The target is a DUF4411 family protein from Bacillota.

Target sequence: MVNEKYLLDANSFVTPYQNYYPFDFVPAYWRQLEPLLKQDNISVMDVVRDEILKGGDKLTEWIMAIEGINILDRRDPKILESYTRVLKFIQDSPFYNDKALRVWSDASVADPWLIAAASAYGYVIVTIESGAGKINPKTPSGRPKIPDIARIMGVRCENLFYFIRKTGIKFT

Starting minibinder: MRRRRRTRAEREEIYRQLERAKRELERLFRESQAGGGSAAIERALDAALARLHRLFRALVDPR

This is the structural model for those sequences.
Amino acid sequence: MVNEKYLLDANSFVTPYQNYYPFDFVPAYWRQLEPLLKQDNISVMDVVRDEILKGGDKLTEWIMAIEGINILDRRDPKILESYTRVLKFIQDSPFYNDKALRVWSDASVADPWLIAAASAYGYVIVTIESGAGKINPKTPSGRPKIPDIARIMGVRCENLFYFIRKTGIKFT
Amino acid sequence: MRRRRRTRAEREEIYRQLERAKRELERLFRESQAGGGSAAIERALDAALARLHRLFRALVDPR
């Protein structure tokens, strides 16, 4: 069995916190996730951590208290090389308009950084995001989706339930 | 759909500046790893990253 490496997007923290496993109702989820984030095969991109920190809520407090999270640095040259390939693909693609590149070239937008880091270091991206379905060059999209661009870059995406199953988080 | 107004020569200059920004980031990152980070190196890394982003946005913004 090959140990997979996981890179979680921001909504892989925010959506469970808000909708499925609030701290007051399901604290056991967060107690089990905390040690997993310290494992060598599970990482968080720095822009994702920064996005979570902006919430200023219990989720922010929880992630700030964890010592030893594997935080990937977007200034890493291998990540930057992949990041420029992601943005250049968006620029050159007939399926994406100028708004798409403007959105994804914002330094605080995590999506292209996640794909870049996963491409550079062999992570599976954990995301709740779905692909856009059919994309038509006659009506180019201004909103690239992580699964669509990740597939082009040879990066796998899996949902949160896949991650929960693979890491052994249990309820009850 | 918006048409771009950048000339070929203008795009080539932006790409040349992108390559310089990437090389500077690589140099600074290696210095940070080799000798441990300093506040000056961290500021230079952040400035170089900010320049790289401005160059990408320049490819899509009108002149």

All structures and outcomes here come from computation, and none has been measured experimentally.

## Candidate 1: K22N + L59H

Lys22, in the binder's first helix, forms a salt bridge with target Glu81 and lies against Thr84, while Leu59 has no stable partner. The candidate is a poorer predicted binder, and no reliable complex emerges. Losing the charge pair is a plausible cause, though the histidine may contribute.

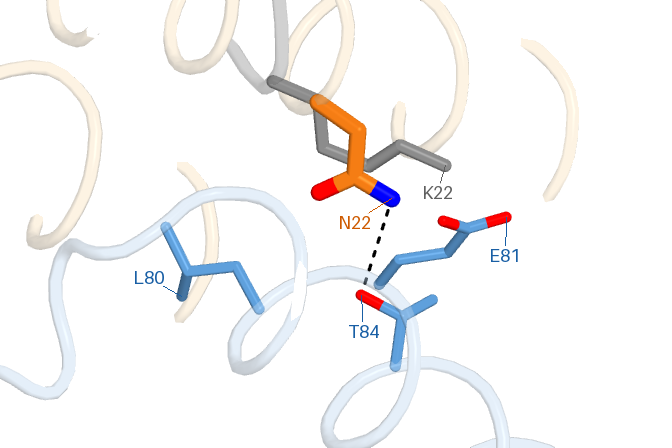
K22N beside target Leu80, Glu81 and Thr84, with the old side chain gray, the new one orange and the target's residues blue. Only one of the repeated predictions is pictured each time, with dashes for its possible hydrogen bonds; only those that persist from model to model count as bonds in the text.

## Candidate 2: Y15F + D46A + F56M

Tyr15 hydrogen-bonds to target Gln91. In the binder's second helix, Asp46 pairs with target Arg75, and Phe56 rests on target Thr84 and Leu87. The combination is predicted to be strongly deleterious, leaving the binder's placement uncertain. A hydroxyl, a charge and an aromatic ring disappear together, so the blame cannot be divided.

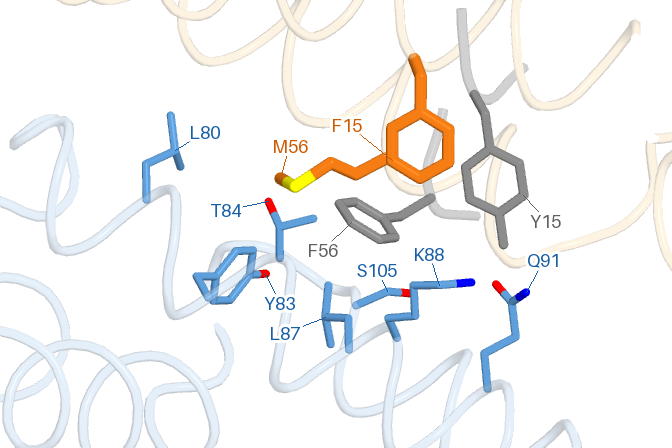
F56M and Y15F near target Thr84, Leu87 and Gln91.

## Candidate 3: D46A + F56L

Here Tyr15 stays, while the salt bridge to target Arg75 and the ring over target Leu87 are again replaced. This is a much poorer predicted binder, also without a dependable model. Keeping the tyrosine is no rescue, which points to binder Asp46, Phe56 or both.

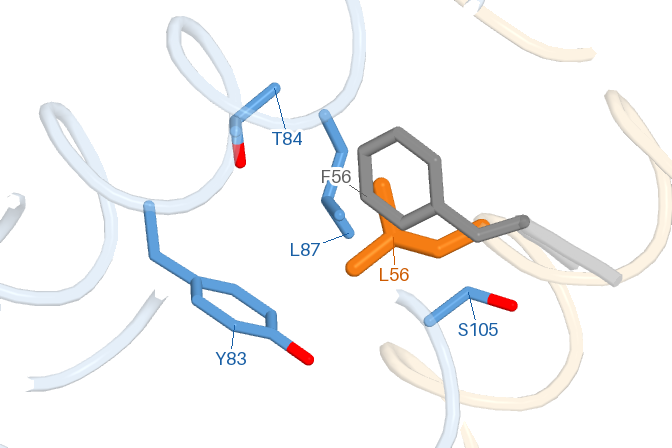
F56L near target Tyr83, Thr84 and Leu87.

## Candidate 4: H53Q + R57Q + D61E

His53 hydrogen-bonds to target Tyr83 and touches Ala107 and Trp113. Arg57 bonds to the backbone of target Arg102, whose side chain pairs with binder Asp61. Together the mutations are predicted to be beneficial, and this becomes the parent sequence.

Gln53 keeps only target Ala107, and Glu61 loses the salt bridge, but Gln57 retains its backbone bond and adds bonds to target Ser105. A neutral amide may suit the neighborhood of Arg102 better than another positive charge, although no mutation is tested alone.

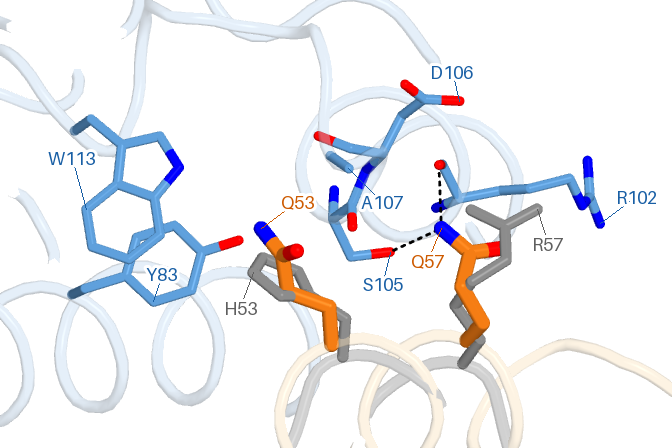
H53Q and R57Q near target Tyr83, Arg102, Ser105 and Ala107.

## Candidate 5: F29W

Phe29, in the first helix, covers target Arg75, Asp76 and Pro77. Tryptophan gives a better predicted binder and is carried forward. It keeps those contacts and extends to target Asp73, so the gain probably comes from a broader ring covering more of this loop.

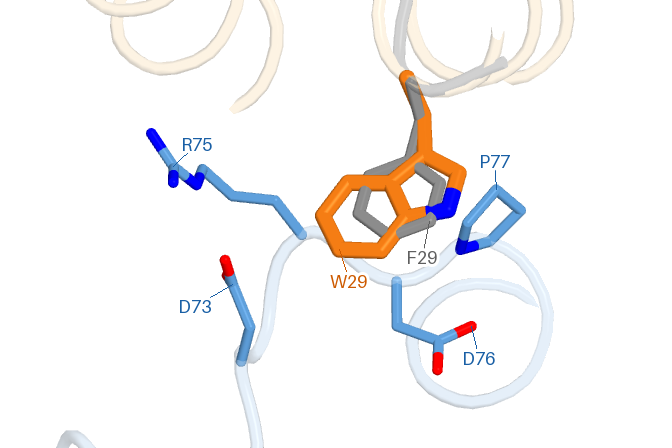
F29W against target Asp73, Arg75, Asp76 and Pro77.

## Candidate 6: Y15F + D46M + L49P + Q53N

In the parent sequence, Tyr15 bonds to target Gln91, Asp46 pairs with Arg75, Leu49 touches Arg74 and Trp113, and Gln53 now bonds to Tyr83. The predicted effect is strongly deleterious.

Asn53 keeps its bond, but Phe15 cannot, Met46 only grazes target Arg75, and Pro49 loses target Trp113. Proline in mid-helix also removes a backbone hydrogen bond, which may compound the loss of the salt bridge.

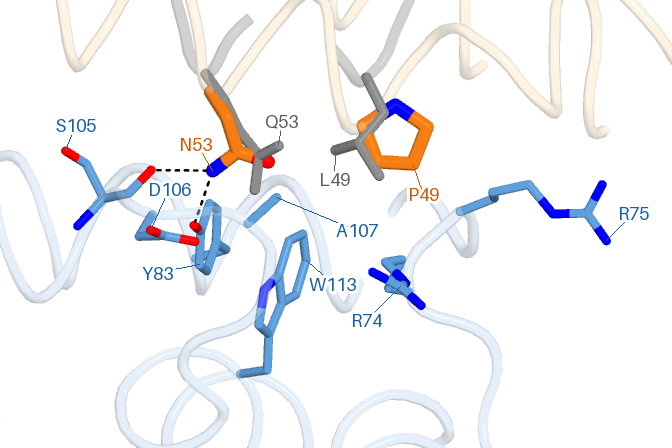
Q53N and L49P near target Arg74, Arg75, Tyr83 and Trp113.

## Candidate 7: R11Y

Arg11, early in the first helix, only brushes target Gln91. The mutation is predicted to be neutral, and the parent sequence stays. Tyrosine is just as loosely engaged, suggesting that this position lies at the rim of the interface.

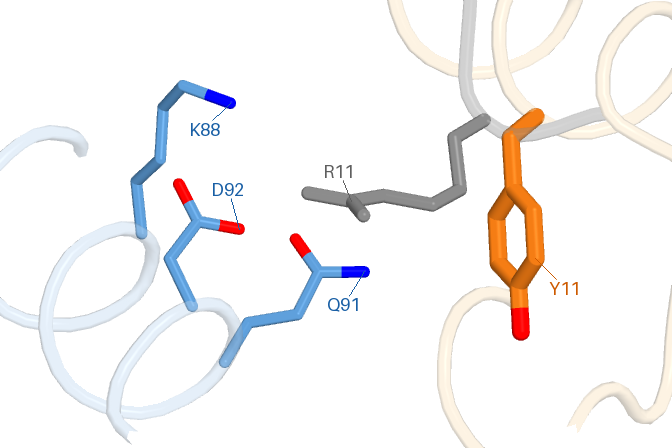
R11Y near target Lys88, Gln91 and Asp92.

## Candidate 8: L25N + A39P

Leu25 lies against target Arg75 and Leu80, while Ala39 makes no lasting contact. The result is a better predicted binder, and both mutations are kept.

Asn25 still touches target Leu80 and now hydrogen-bonds to the backbone of Arg75, perhaps satisfying a polar group that leucine could not. Pro39 stays off the target, but near the start of the second helix, where proline is well tolerated, it could help indirectly.

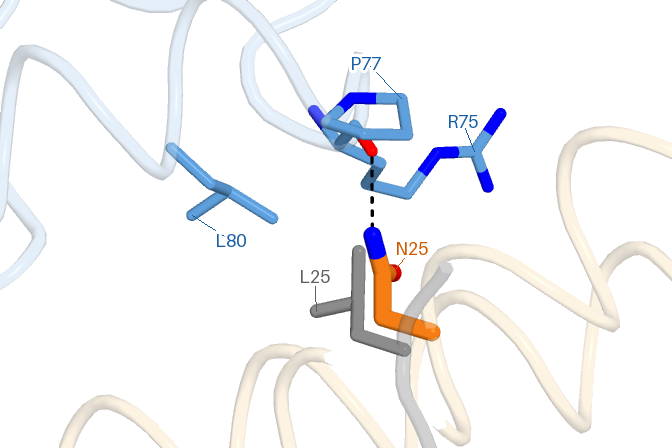
L25N beside target Arg75, Pro77 and Leu80.

## Candidate 9: K22Y + N25Q + E26F + W29N

These mutations run along the first helix, where Lys22 pairs with target Glu81, Asn25 bonds to the Arg75 backbone, and Glu26 and Trp29 flank Pro77. Predicted binding is much poorer, with no trustworthy arrangement of the chains. Removing the tryptophan's broad cover and the lysine's charge at once may be too much.

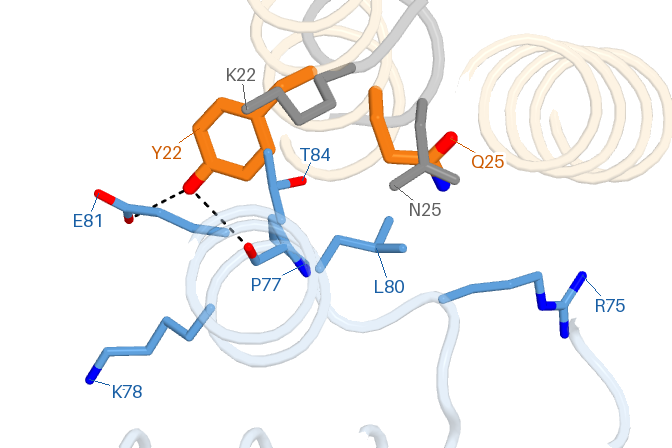
K22Y and N25Q near target Arg75, Leu80, Glu81 and Thr84.

## Candidate 10: K22Y + L49Q + L59F

Lys22 engages target Glu81 and Thr84, Leu49 spans Arg74, Arg75 and Trp113, and Leu59 now touches Gln91. This set is predicted to be strongly deleterious.

Tyr22 bonds to target Thr84 but has no charge for Glu81, and Gln49 retains only target Arg75. Phe59's new contacts with target Lys88 and the Gln91 backbone apparently cannot offset the lost salt bridge and hydrophobic packing.

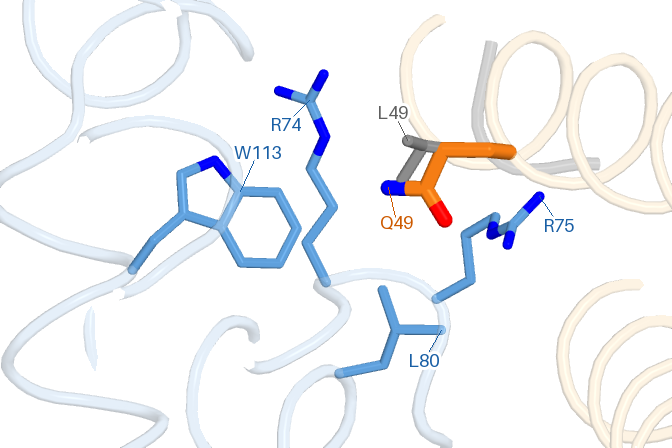
L49Q near target Arg74, Arg75, Leu80 and Trp113.

## Candidate 11: E26I + Q53W

Glu26 leans on target Pro77, and Gln53 hydrogen-bonds to target Tyr83 and the Ala107 backbone. The pair makes a much poorer predicted binder. Ile26 preserves its contact, whereas Trp53 trades those bonds for one to the backbone of target Ser105. The indole may be too bulky for a site that accommodates a slender amide.

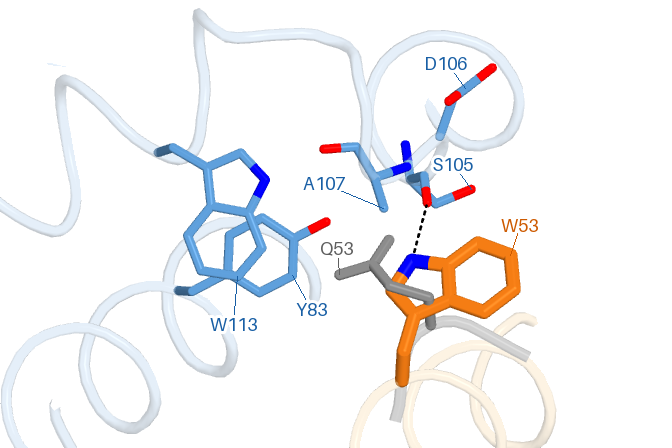
Q53W near target Tyr83, Ser105 and Ala107.

## Candidate 12: K22Y + N25E + L45Q + Q57I

Lys22 pairs with target Glu81, Asn25 and Leu45 both engage Arg75, and Gln57 bonds to Ser105. The mutations are predicted to be strongly deleterious, and the complex cannot be modelled reliably. Neither glutamate nor isoleucine can donate a side-chain hydrogen bond as the amides could, which is one possible cause among several.

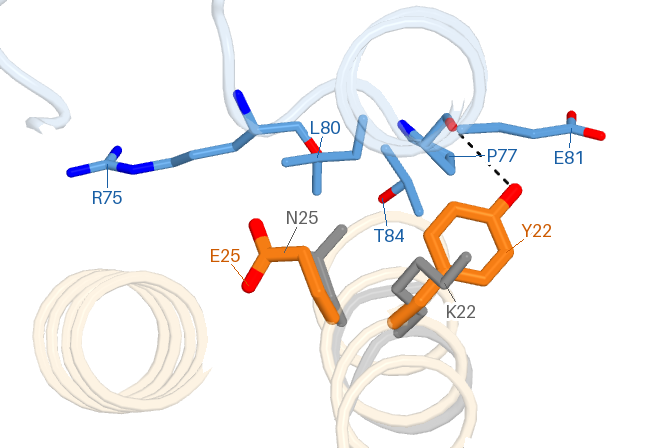
K22Y and N25E near target Arg75, Leu80 and Glu81.

## Candidate 13: R5F + E42H + L45I + F56Y

Arg5, in the binder's N-terminal loop, pairs with target Asp98. Glu42 and Leu45 meet target Arg75, and Phe56 covers Tyr83, Thr84 and Leu87. This candidate is a far poorer predicted binder.

Ile45 keeps its contact, and Tyr56 exchanges target Tyr83 for Ser105. Phe5 and His42 both give up salt bridges, so lost charge pairing may matter as much as the added hydroxyl.

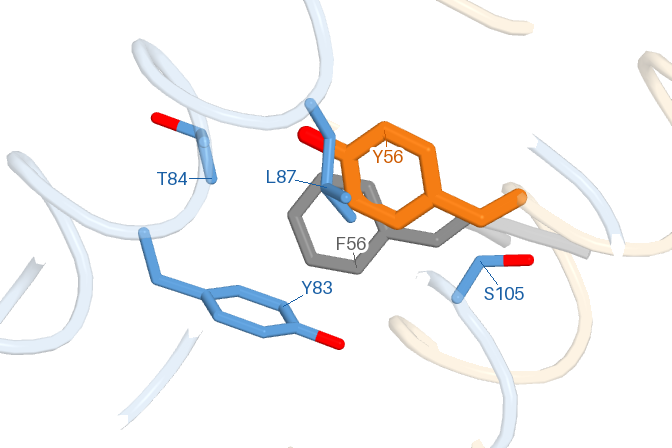
F56Y near target Tyr83, Thr84, Leu87 and Ser105.

## Candidate 14: E26I + Q57Y

Glu26 touches target Pro77, while Gln57 bonds to both the side chain and backbone of target Ser105. The prediction is deleterious. Ile26 again holds its contact, but Tyr57 only skims the serine, and binder Gln53 loses its bond to target Tyr83. The missing hydrogen bonds seem the likelier cause.

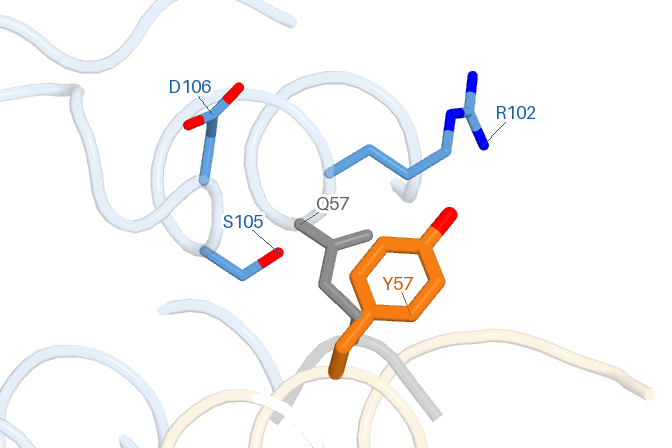
Q57Y near target Arg102, Ser105 and Asp106.

## Candidate 15: K22T + Q57L

Both mutations replace polar partners, Lys22 for target Glu81 and Thr84, and Gln57 for target Ser105. A poorer predicted binder results, with both new side chains making only glancing contact. Threonine is short and uncharged, and leucine has no hydrogen-bonding group, so either could account for the decline.

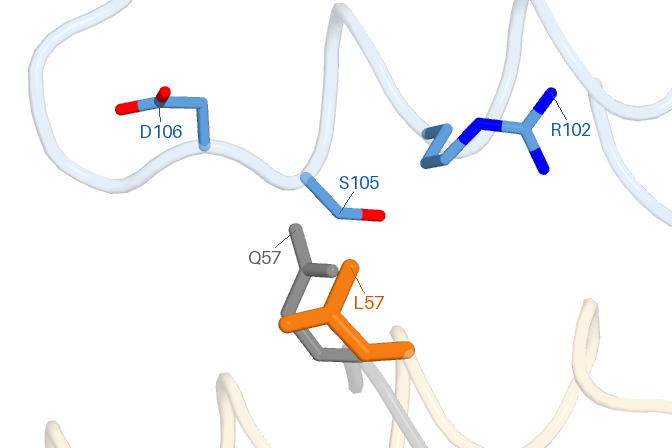
Q57L near target Arg102, Ser105 and Asp106.

## Candidate 16: E26Q + L49M + L52V + L59Y

Glu26 touches target Pro77, Leu49 spans Arg74, Arg75 and Trp113, Leu52 meets Leu80, and Leu59 meets Gln91. The changes are predicted to be strongly deleterious.

Most contacts survive, and Met49 even adds target Leu80. Tyr59 loosens from target Gln91, and binder Arg5 and Tyr15 lose their polar interactions, but the contacts do not clearly explain so large a drop.

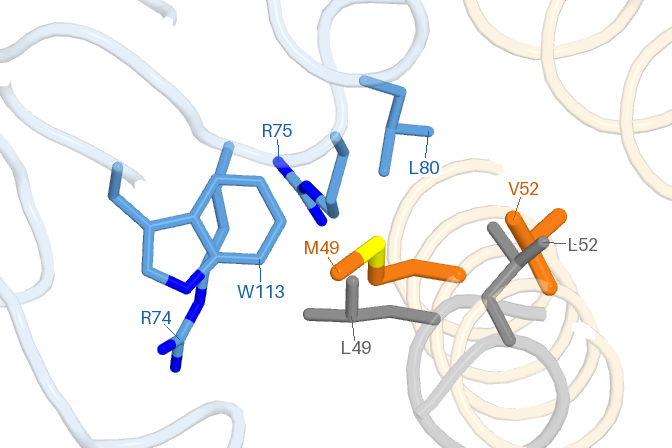
L49M and L52V near target Arg74, Arg75, Leu80 and Trp113.

## Candidate 17: E42D + L52I

Glu42 forms a salt bridge with target Arg75, and Leu52 sits against target Leu80. These conservative mutations are predicted to be beneficial and enter the parent sequence. Both keep their partners, while binder Gln53 and Phe56 gain contact with target Tyr83 and Lys88, respectively. The second helix may settle more snugly, though which mutation helps is unresolved.

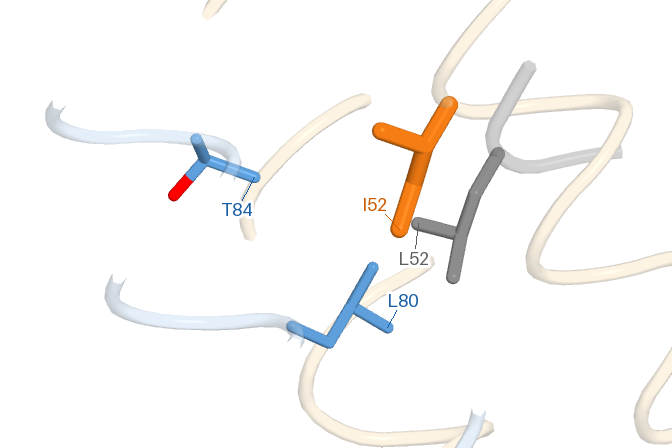
L52I beside target Leu80 and Thr84.

## Candidate 18: E12A + L18I + L45M + V60N

Glu12 and Leu18 have no regular partners, and Leu45 touches target Arg75. Val60, just past the second helix, lies against target Asp98, Leu101 and Arg102. This is a better predicted binder and becomes the parent sequence.

Ala12 stays clear of the target, Ile18 brushes target Thr84, and Met45 keeps target Arg75. Asn60 hydrogen-bonds to target Gln91 and Asp98, an attractive explanation in such polar surroundings, but not one tested separately.

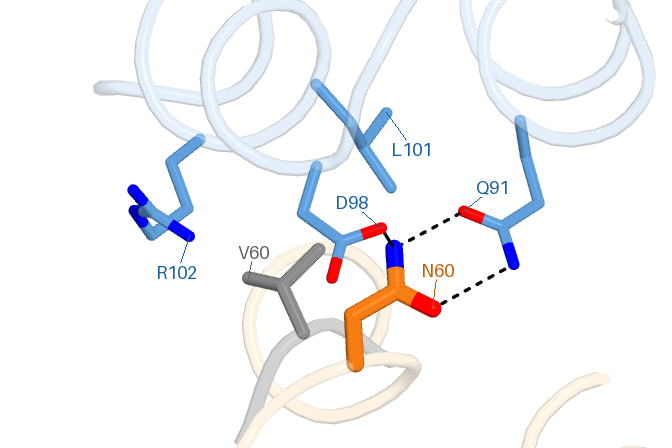
V60N near target Gln91, Asp98, Leu101 and Arg102.

## Candidate 19: N25Q + F56R

Asn25 bonds to the backbone of target Arg75, and Phe56 covers target Thr84 and Leu87. The pair is predicted to be strongly deleterious and yields no convincing complex. Arginine probably suits that nonpolar patch poorly, and the longer glutamine may misplace the amide.

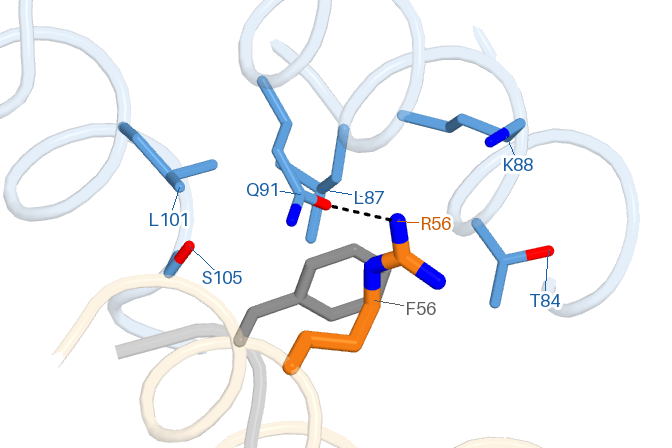
F56R near target Thr84, Leu87 and Lys88.

## The final design

Candidate 18 is the best overall and a much better predicted binder than the start, with a confidently modelled interface. It combines the mutations of candidates 4, 5, 8, 17 and 18.

Final sequence: MRRRRRTRAERAEIYRQIERAKRENERLWRESQAGGGSPAIDRAMDAALARIQRLFQALNEPR

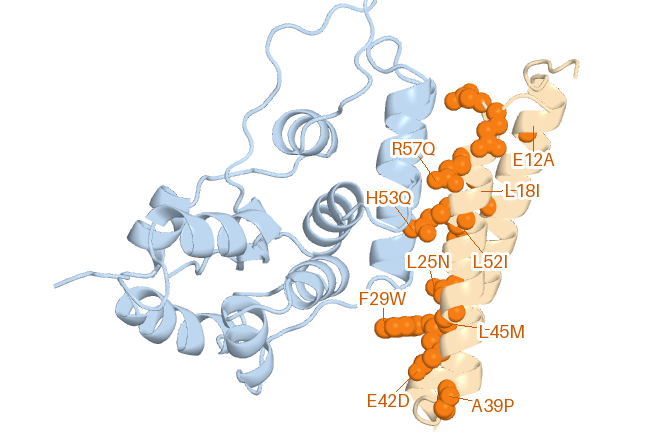
The final complex, with the target pale blue, the binder pale orange and side chains that differ from the start as orange spheres.

## What the predictions favor

The predictions favor a binder that surrounds target Arg75, with acids at binder positions 42 and 46, a nonpolar side chain at 45, asparagine at 25 for the backbone, and tryptophan at 29 over the loop. Trp29 is the only gain isolated by a single mutation.

Along the target's helical face, they favor hydrophobic binder residues: Leu49 at target Trp113, Ile52 at Leu80, and Phe56 at Thr84 and Leu87. Around these, binder Lys22 and Arg5 supply positive charge for target Glu81 and Asp98. Binder Gln53 offers an amide to target Tyr83, and Asn60 to Gln91 and Asp98. Glutamine is also favored at 57, although its bonds to target Ser105 are not evident in the final model.

The changes to avoid are removing those salt bridges, replacing Phe56, putting proline in mid-helix, and exchanging the amides at 53 and 57 for bulky or hydrophobic groups. Each accompanied poorer predicted binding, though always alongside other mutations.